The target is a maleylpyruvate isomerase family mycothiol-dependent enzyme from Actinomycetota.

Target sequence: MQCTMIVPVGQTGQMDHTTRLDRARQDGERIITLCTANMEAPVPSCPDWDGAGLLSHLTRVWHMLAIIVEERREGFPGRDDFPPRPAEGEEAAGAQTALARVIAAMAAVEPGTAMWSWGTTQSIDYFHRRLHLENLVHRVDAEQMAGISSEIDTDEAADAVAERFEEFVHARPERPSGSFHIHRTDGDGEWTAKVEGDRIVIAEEHAKGDAAAKGTGPELMLAMWGRAPIDSLQVFGEASLVEEWFALCR

Starting nanobody, numbered sequentially along the chain: EVQLVESGGGLVQPGGSLRLSCAASGFNMRYFLMSWVRQAPGKGLEWVATIIDPGGSGDYVDSVKGRFTISRDNAKKSLYLQMNSLRAEDTAVYYCAATLPADFMNGGPTEYRGQGTLVTVSS

Folding the sequences together gives this model.
């Protein structure tokens, strides 16, 4: 590992795949319901989408993930691999079909089974986690669209923070100008991020950074995933350095 | 810093062939969707082809299927487009592009794109 060193604590093994898939089903069903009732409403967190756009996006994502897992693909499916778009008026049924397909595909593969992914983890565990957290964040998007306050489980939110550090920041080419510390206020969870040479190093430890951010798991998740501004957190040191690190996490 | 540098463009007769190359630096190419897009004079950008990994199948716009082949060599940090049976309508500036899958899924930012290389098919 040349670009990133991650010191894992609370890896994919903290939450079993059955729990992840149950949550993904629940959140997926809620997204379908809210989008179907609000097809023309803008999605505040994703301003290029309305409810129909969000639903269409997830329907495509669910088919994409299902195809990769079903066929053990070593890359993304092409346009011709997808089923036809649902007919007008059939969007909800099409989405429900895609959700059922992806849940079944994920459930059929035992944890730890090796397979290609576009992240660091090269096993089905990547996809169990990715589906769970993809549906979580877009459930929040759907609820914001509908004017509903989201309830986010604090441990799920901490896992979403961890996923960004574990699977995605290493792929970013940008390197922040200083070190960064994150402190979760509603349970155990601290991360220190720094640049060593051309590598990003993440450690789950208490350490002083050049900048820091504190908040609950949900507050940290939403800010890191670009759904809330950084001033929703308690920030120490240069706010611009926090913004540099969060840009890597989006 | 991300850099994508295209080369291999030029003037070619209809029915001819060209091979475009893209040298990538400043990022780990393994994590990226790699694509070719093109812009014909006075037109918008058109997606041409995408490939994820070496040995993976390319995905192509219908107008180039069977004529163009996308390939990548992650060890050489290079992306290629072999263009055969070229037609006048293939005249365009061709751009190498790189996108993180997470940006796509999260509704995030746009792709990285090079400066382009001009392909002219003279009829």

All structures and binding outcomes here are predicted, not measured.

## Round 1: Asp103Glu/Tyr112Val

In the binder's CDR3, Asp103 forms a salt bridge with target Arg172, while Tyr112 rests on target Pro173 and hydrogen-bonds to Glu174. Computed against the starting design, the pair is strongly negative for binding.

The variant cannot be placed reliably, and we keep the starting design. Glutamate preserves the charge, so losing the tyrosine seems the likelier cause.

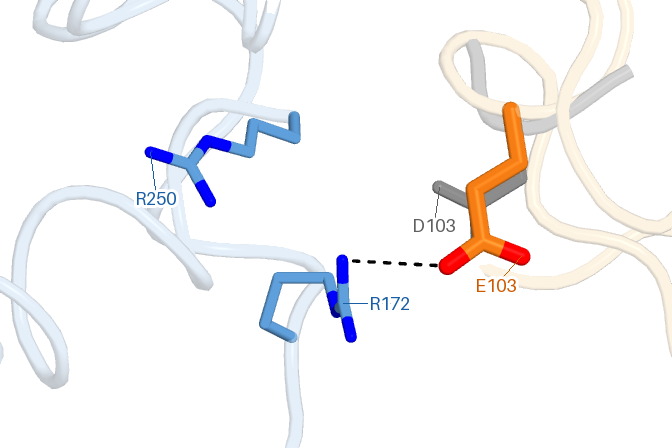
Asp103Glu beside target Arg172 and Arg250, with the old side chain gray, the new one orange and target residues blue. In every panel, a dashed line is a polar contact in that particular model; the text follows the consensus of the predictions, so the two can differ.

## Round 2: Ala102Phe/Tyr112Ile

Ala102 sits against target Phe168, and Tyr112 against target Pro173 and Glu174. If we introduce these changes, we see much looser predicted binding.

Again no convincing pose emerges. Both rounds replace Tyr112 with a branched aliphatic residue, which suggests its ring matters, though neither tests that alone.

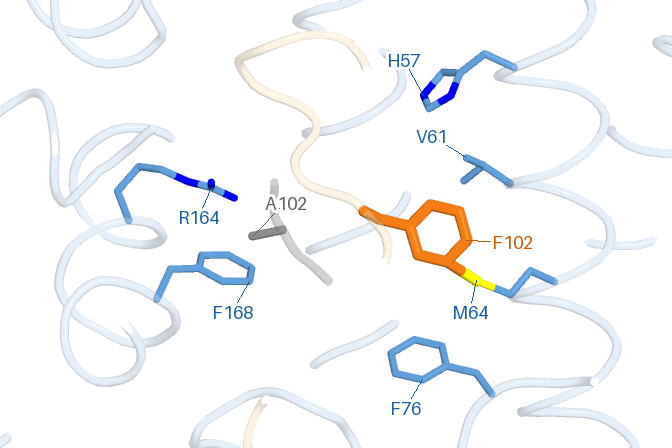
Ala102Phe with target Phe76, Arg164 and Phe168.

## Round 3: Tyr31Trp/Leu100Trp

Tyr31 in CDR1 lies against target His170 and Ala171, and Leu100 in CDR3 against target Arg172. Carrying both tryptophans, the binder is predicted to be severely impaired relative to the starting design.

There is no dependable pose to inspect. One or both indoles may be too bulky for this stretch of the target.

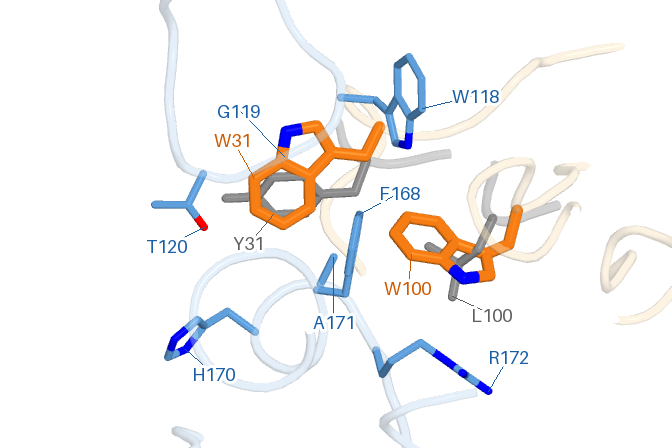
Tyr31Trp/Leu100Trp near target His170, Ala171 and Arg172.

## Round 4: Pro101Met/Met105Val

In CDR3, Pro101 touches target Phe76 and Trp118. Met105 contacts target Trp118, Arg130 and Glu134, and its backbone hydrogen-bonds to His57 and His138. In the prediction, the pair appears to boost binding, giving a new best design so far.

Met101 keeps both aromatic contacts, and Val105 settles against target Met64, Phe76 and Trp118. Gathering nonpolar side chains on this hydrophobic patch probably outweighs the contacts lost by binder Leu33 and Asp59, although I cannot credit either change alone.

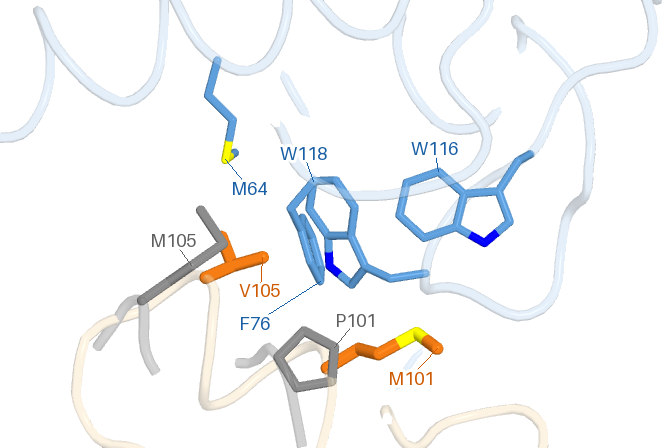
Pro101Met/Met105Val with target Met64, Phe76 and Trp118, the old binder laid onto the new pose.

## Round 5: Ile52Ser/Gly108Asn

Ile52 in CDR2 leans on target Gly75 and Phe76, while Gly108 in CDR3 has no lasting contact. Here is the call: predicted binding is sharply up, and both changes carry forward.

Ser52 hydrogen-bonds to the backbone of target Phe76 and touches Gly75 and Trp116. Binder Asp53 and Met101 also reach that tryptophan, and Leu33 regains target Phe76, though binder Tyr112 loses its hydrogen bond. Asn108 makes no steady contact, so I suspect the small serine lets the surfaces fit more closely, but an indirect effect from 108 remains possible.

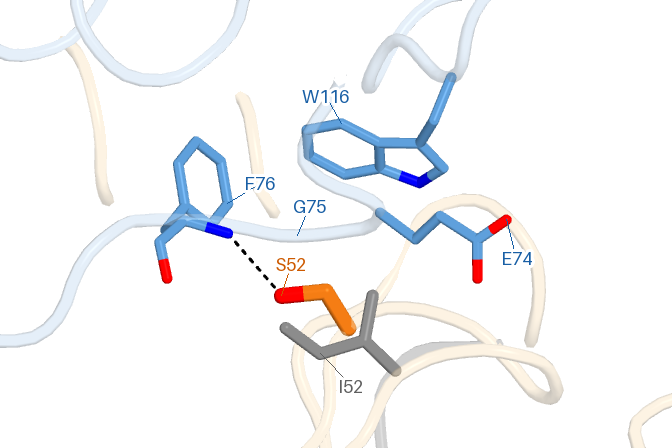
Ile52Ser beside target Gly75, Phe76 and Trp116.

## Round 6: Ala102Glu/Asp103Glu

Ala102 touches target Phe168, and Asp103 pairs with target Arg172. Our model estimates that the two glutamates leave binding about the same, so neither is kept.

Glu103 preserves its salt bridge. Glu102 adds another with target Arg164 and a hydrogen bond to Trp118. The contacts do not explain why this brings no gain.

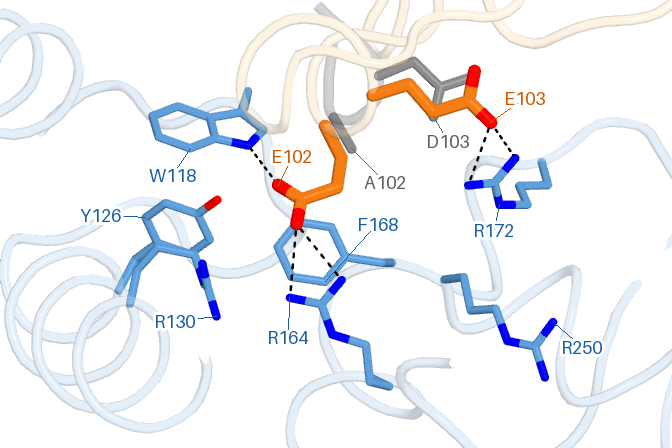
Ala102Glu/Asp103Glu with target Trp118, Arg164, Phe168 and Arg172.

## Round 7: Phe32Met/Ser52Asn

Phe32 in CDR1 only grazes target Ala171 and Pro173. Ser52 contacts target Gly75, Trp116 and the Phe76 backbone. Computed against the best design so far, the outcome is negative for binding.

Asn52 retains the backbone hydrogen bond, but both it and binder Asp53 lose target Trp116, and Met32 finds no stable partner. The larger residue at 52 may disturb the fit, or Phe32 may have supported its own loop.

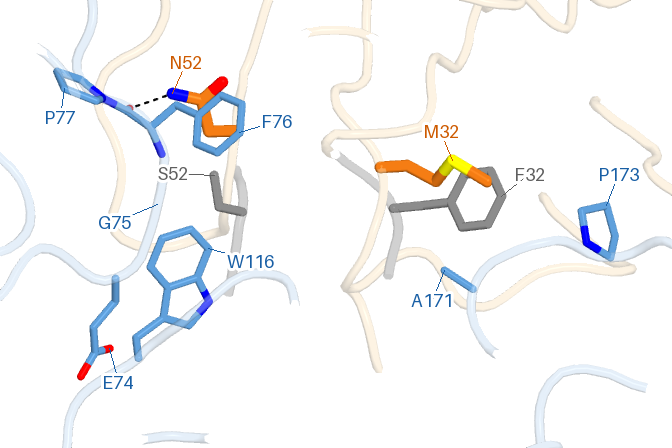
Phe32Met/Ser52Asn with target Gly75, Phe76, Trp116, Ala171 and Pro173.

## Round 8: Ala102Glu/Asn106Arg

Ala102 still rests on target Phe168, while Asn106 in CDR3 now just brushes target His57 and Arg250. With these changes we see tighter predicted binding, and this becomes the best design so far.

Glu102 again engages target Arg164, Trp118 and Phe168. Arg106 lies against target Arg250 and hydrogen-bonds to its backbone, despite the nearby positive charges of Arg164, Arg172 and Arg227. Since Glu102 brought no gain alongside Glu103, the benefit may come from Arg106 or from the pairing, with the acid easing repulsion.

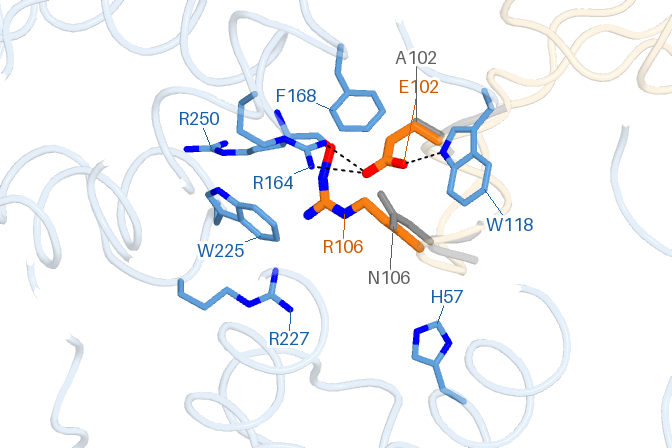
Ala102Glu/Asn106Arg among target Trp118, Arg164, Arg227 and Arg250.

## Round 9: Asp59Asn/Glu102Phe

Asp59 in CDR2 touches target Gly78 and hydrogen-bonds to the Arg79 backbone. Glu102 holds target Arg164, Trp118 and Phe168. Carrying this pair, the binder is essentially unchanged in modelled binding, and we leave it aside.

Asn59 bonds to the backbone of target Phe76 instead, and Phe102 nestles among target Trp118, Glu167, Phe168 and Ala171. Broader packing may make up for the lost salt bridge.

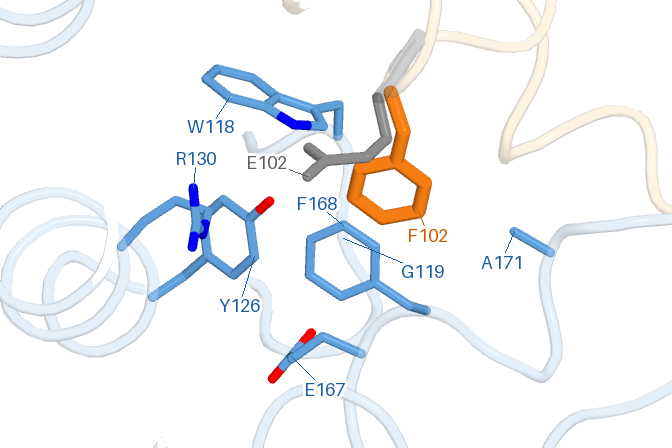
Glu102Phe with target Trp118, Glu167, Phe168 and Ala171.

## Round 10: Ser52Met/Arg106Tyr

Ser52 and Arg106 each hydrogen-bond to the target's backbone, at Phe76 and Arg250 respectively. By the prediction, replacing them appears to compromise binding badly.

Met52 still touches target Gly75 and Phe76, but its side chain cannot replace serine's hydrogen bond. Tyr106 turns to target Arg130 and Glu134. Losing both backbone bonds plausibly explains the drop, along with contacts lost by binder Arg30, Leu33 and Trp47.

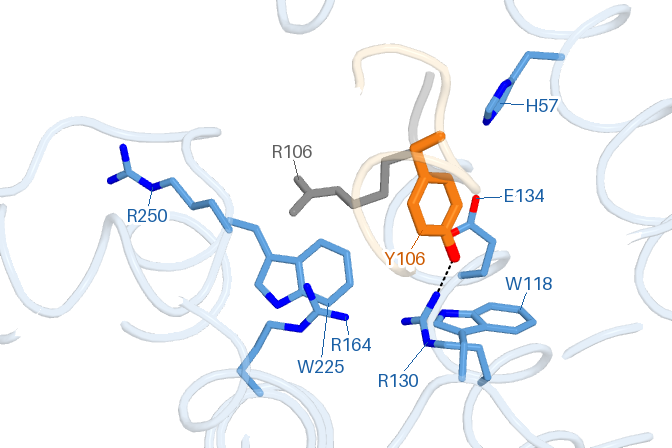
Arg106Tyr with target Arg130, Glu134 and Arg250.

## Round 11: Arg30Tyr/Phe32Ser

Arg30 in CDR1 hydrogen-bonds to target Gln122 and the Gly119 backbone, while Phe32 skims target Ala171 and Pro173. The call here is that predicted binding is far down.

No trustworthy pose remains. Phe32 may shape CDR1 from within, which would also fit round 7, but the tyrosine at 30 could be responsible too.

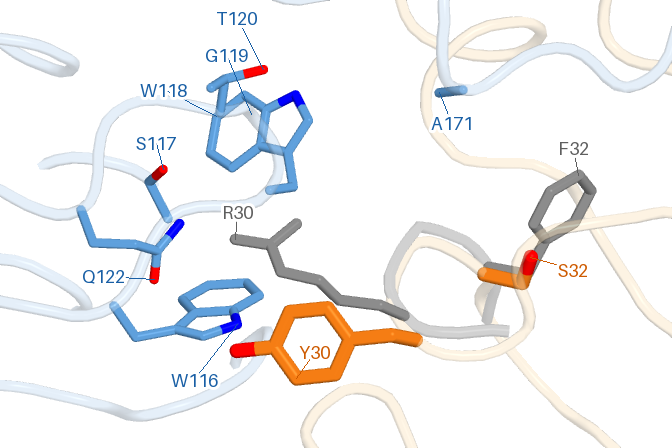
Arg30Tyr/Phe32Ser laid onto the earlier design's pose, near target Gly119, Gln122 and Ala171.

## Round 12: Arg30Asn/Glu102Ser

Arg30 reaches target Gly119 and Gln122, and Glu102 makes polar contacts with target Trp118 and Arg164. Our model estimates no real change in binding, so the best design so far stands.

Asn30 has no persistent contact, and Ser102 keeps only target Phe168. The lost bonds apparently contribute little net energy, perhaps because water satisfies those groups nearly as well.

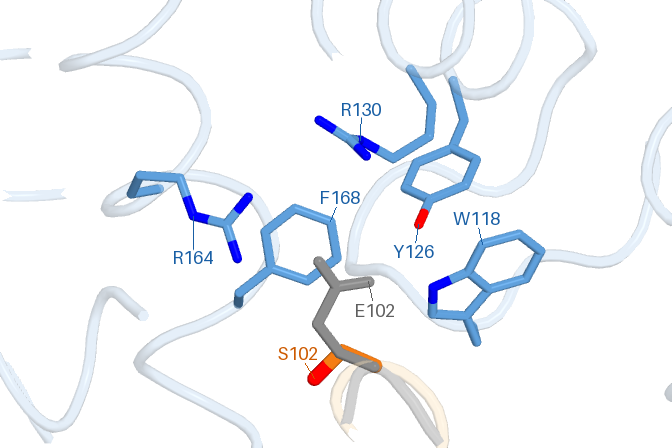
Glu102Ser beside target Trp118, Arg164 and Phe168.

## Round 13: Asp103Gln/Phe104Val

In CDR3, Asp103 pairs with target Arg172 and Phe104 meets target Phe76. Computed against the best design so far, binding comes out flat, and the pair is not adopted.

Gln103 trades the salt bridge for a hydrogen bond to the backbone of target Arg250. Val104 still reaches target Phe76, and binder Val105 gains target His57 and Val61. These new contacts may offset what is lost.

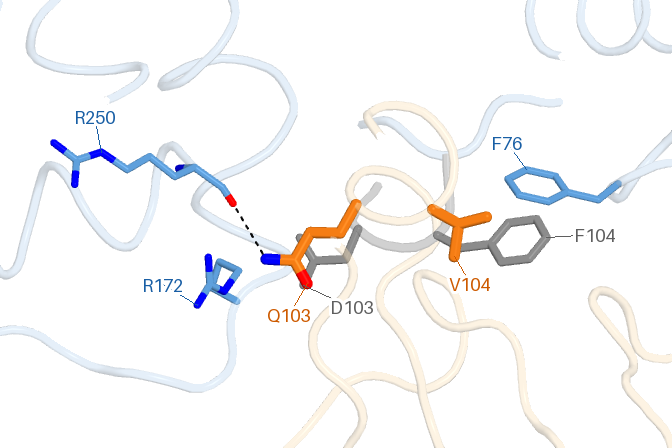
Asp103Gln/Phe104Val with target Phe76, Arg172 and Arg250.

## Round 14: Tyr31Arg/Phe104Gln

Tyr31 lies along target Gly119, His170 and Ala171, hydrogen-bonding to the histidine. Phe104 touches target Phe76. If we make both changes, predicted binding holds steady, and neither carries forward.

Arg31 keeps target Gly119 and Ala171 and bonds to the backbones of Trp118 and Glu167. Gln104 stays on target Phe76. Both sites seem to accept polar side chains long enough to preserve some packing.

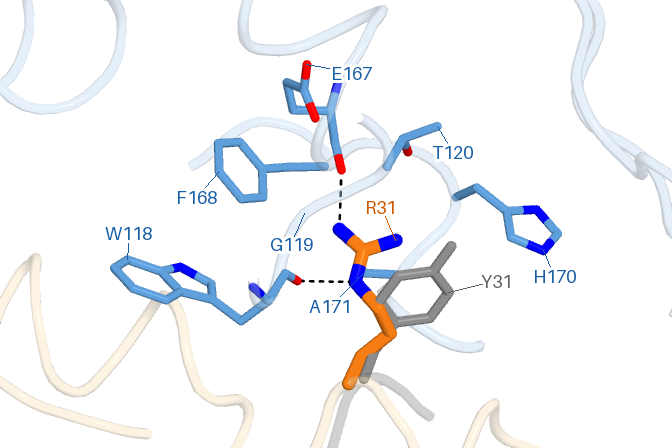
Tyr31Arg with target Trp118, Gly119, Glu167, His170 and Ala171.

## Round 15: Arg30Gly/Arg106Lys

Arg30 bonds to target Gly119 and Gln122, and Arg106 to the backbone of target Arg250. With this pair, the binder is predicted to bind about as well as the best design so far, which stays in place.

Gly30 gives up its contacts, again suggesting that this arginine is dispensable. Lys106 keeps the backbone bond, so a long hydrogen-bond donor may be enough there.

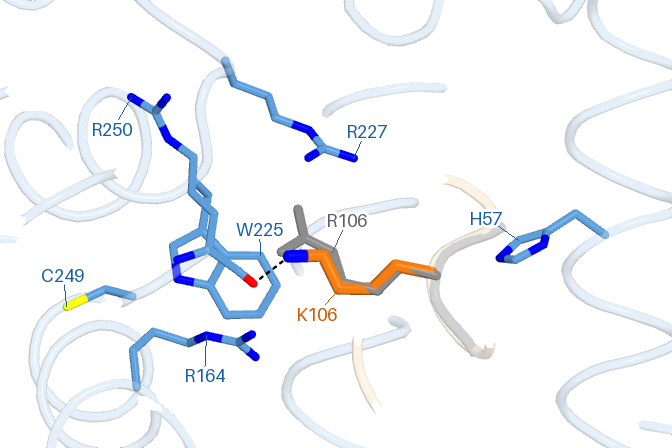
Arg106Lys near target Arg164, Arg227 and Arg250.

## What the target wants

The best design overall comes from round 8. It carries Ile52Ser/Pro101Met/Ala102Glu/Met105Val/Asn106Arg/Gly108Asn and is predicted to bind far better than the starting nanobody, with a confidently modelled interface.

Final sequence: EVQLVESGGGLVQPGGSLRLSCAASGFNMRYFLMSWVRQAPGKGLEWVATISDPGGSGDYVDSVKGRFTISRDNAKKSLYLQMNSLRAEDTAVYYCAATLMEDFVRGNPTEYRGQGTLVTVSS

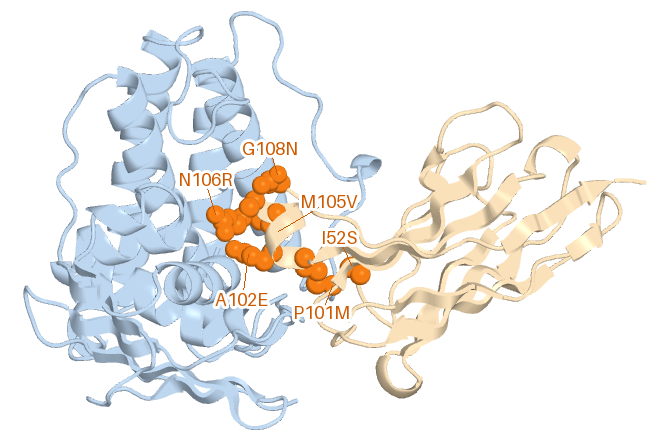
The final complex, with the target pale blue, the binder pale orange and side chains that differ from the start as orange spheres.

The predictions favor nonpolar side chains at binder positions 101 and 105, covering target Met64, Phe76, Trp116 and Trp118. They also favor two links to the target's backbone: a small serine at 52 for Phe76, and a long donor at 106, arginine or lysine, for Arg250. Because the changes came in pairs, these assignments are inferences.

Binder positions 102, 103 and 104 accept varied chemistry, and the salt bridges at 102 and 103 appear replaceable. Position 30 tolerates asparagine or glycine, and 31 tolerates arginine. The predictions argue against enlarging Ser52, putting tyrosine at 106, placing tryptophans at both 31 and 100, or removing the rings of Tyr112 and Phe32, even though Phe32 itself scarcely meets the target.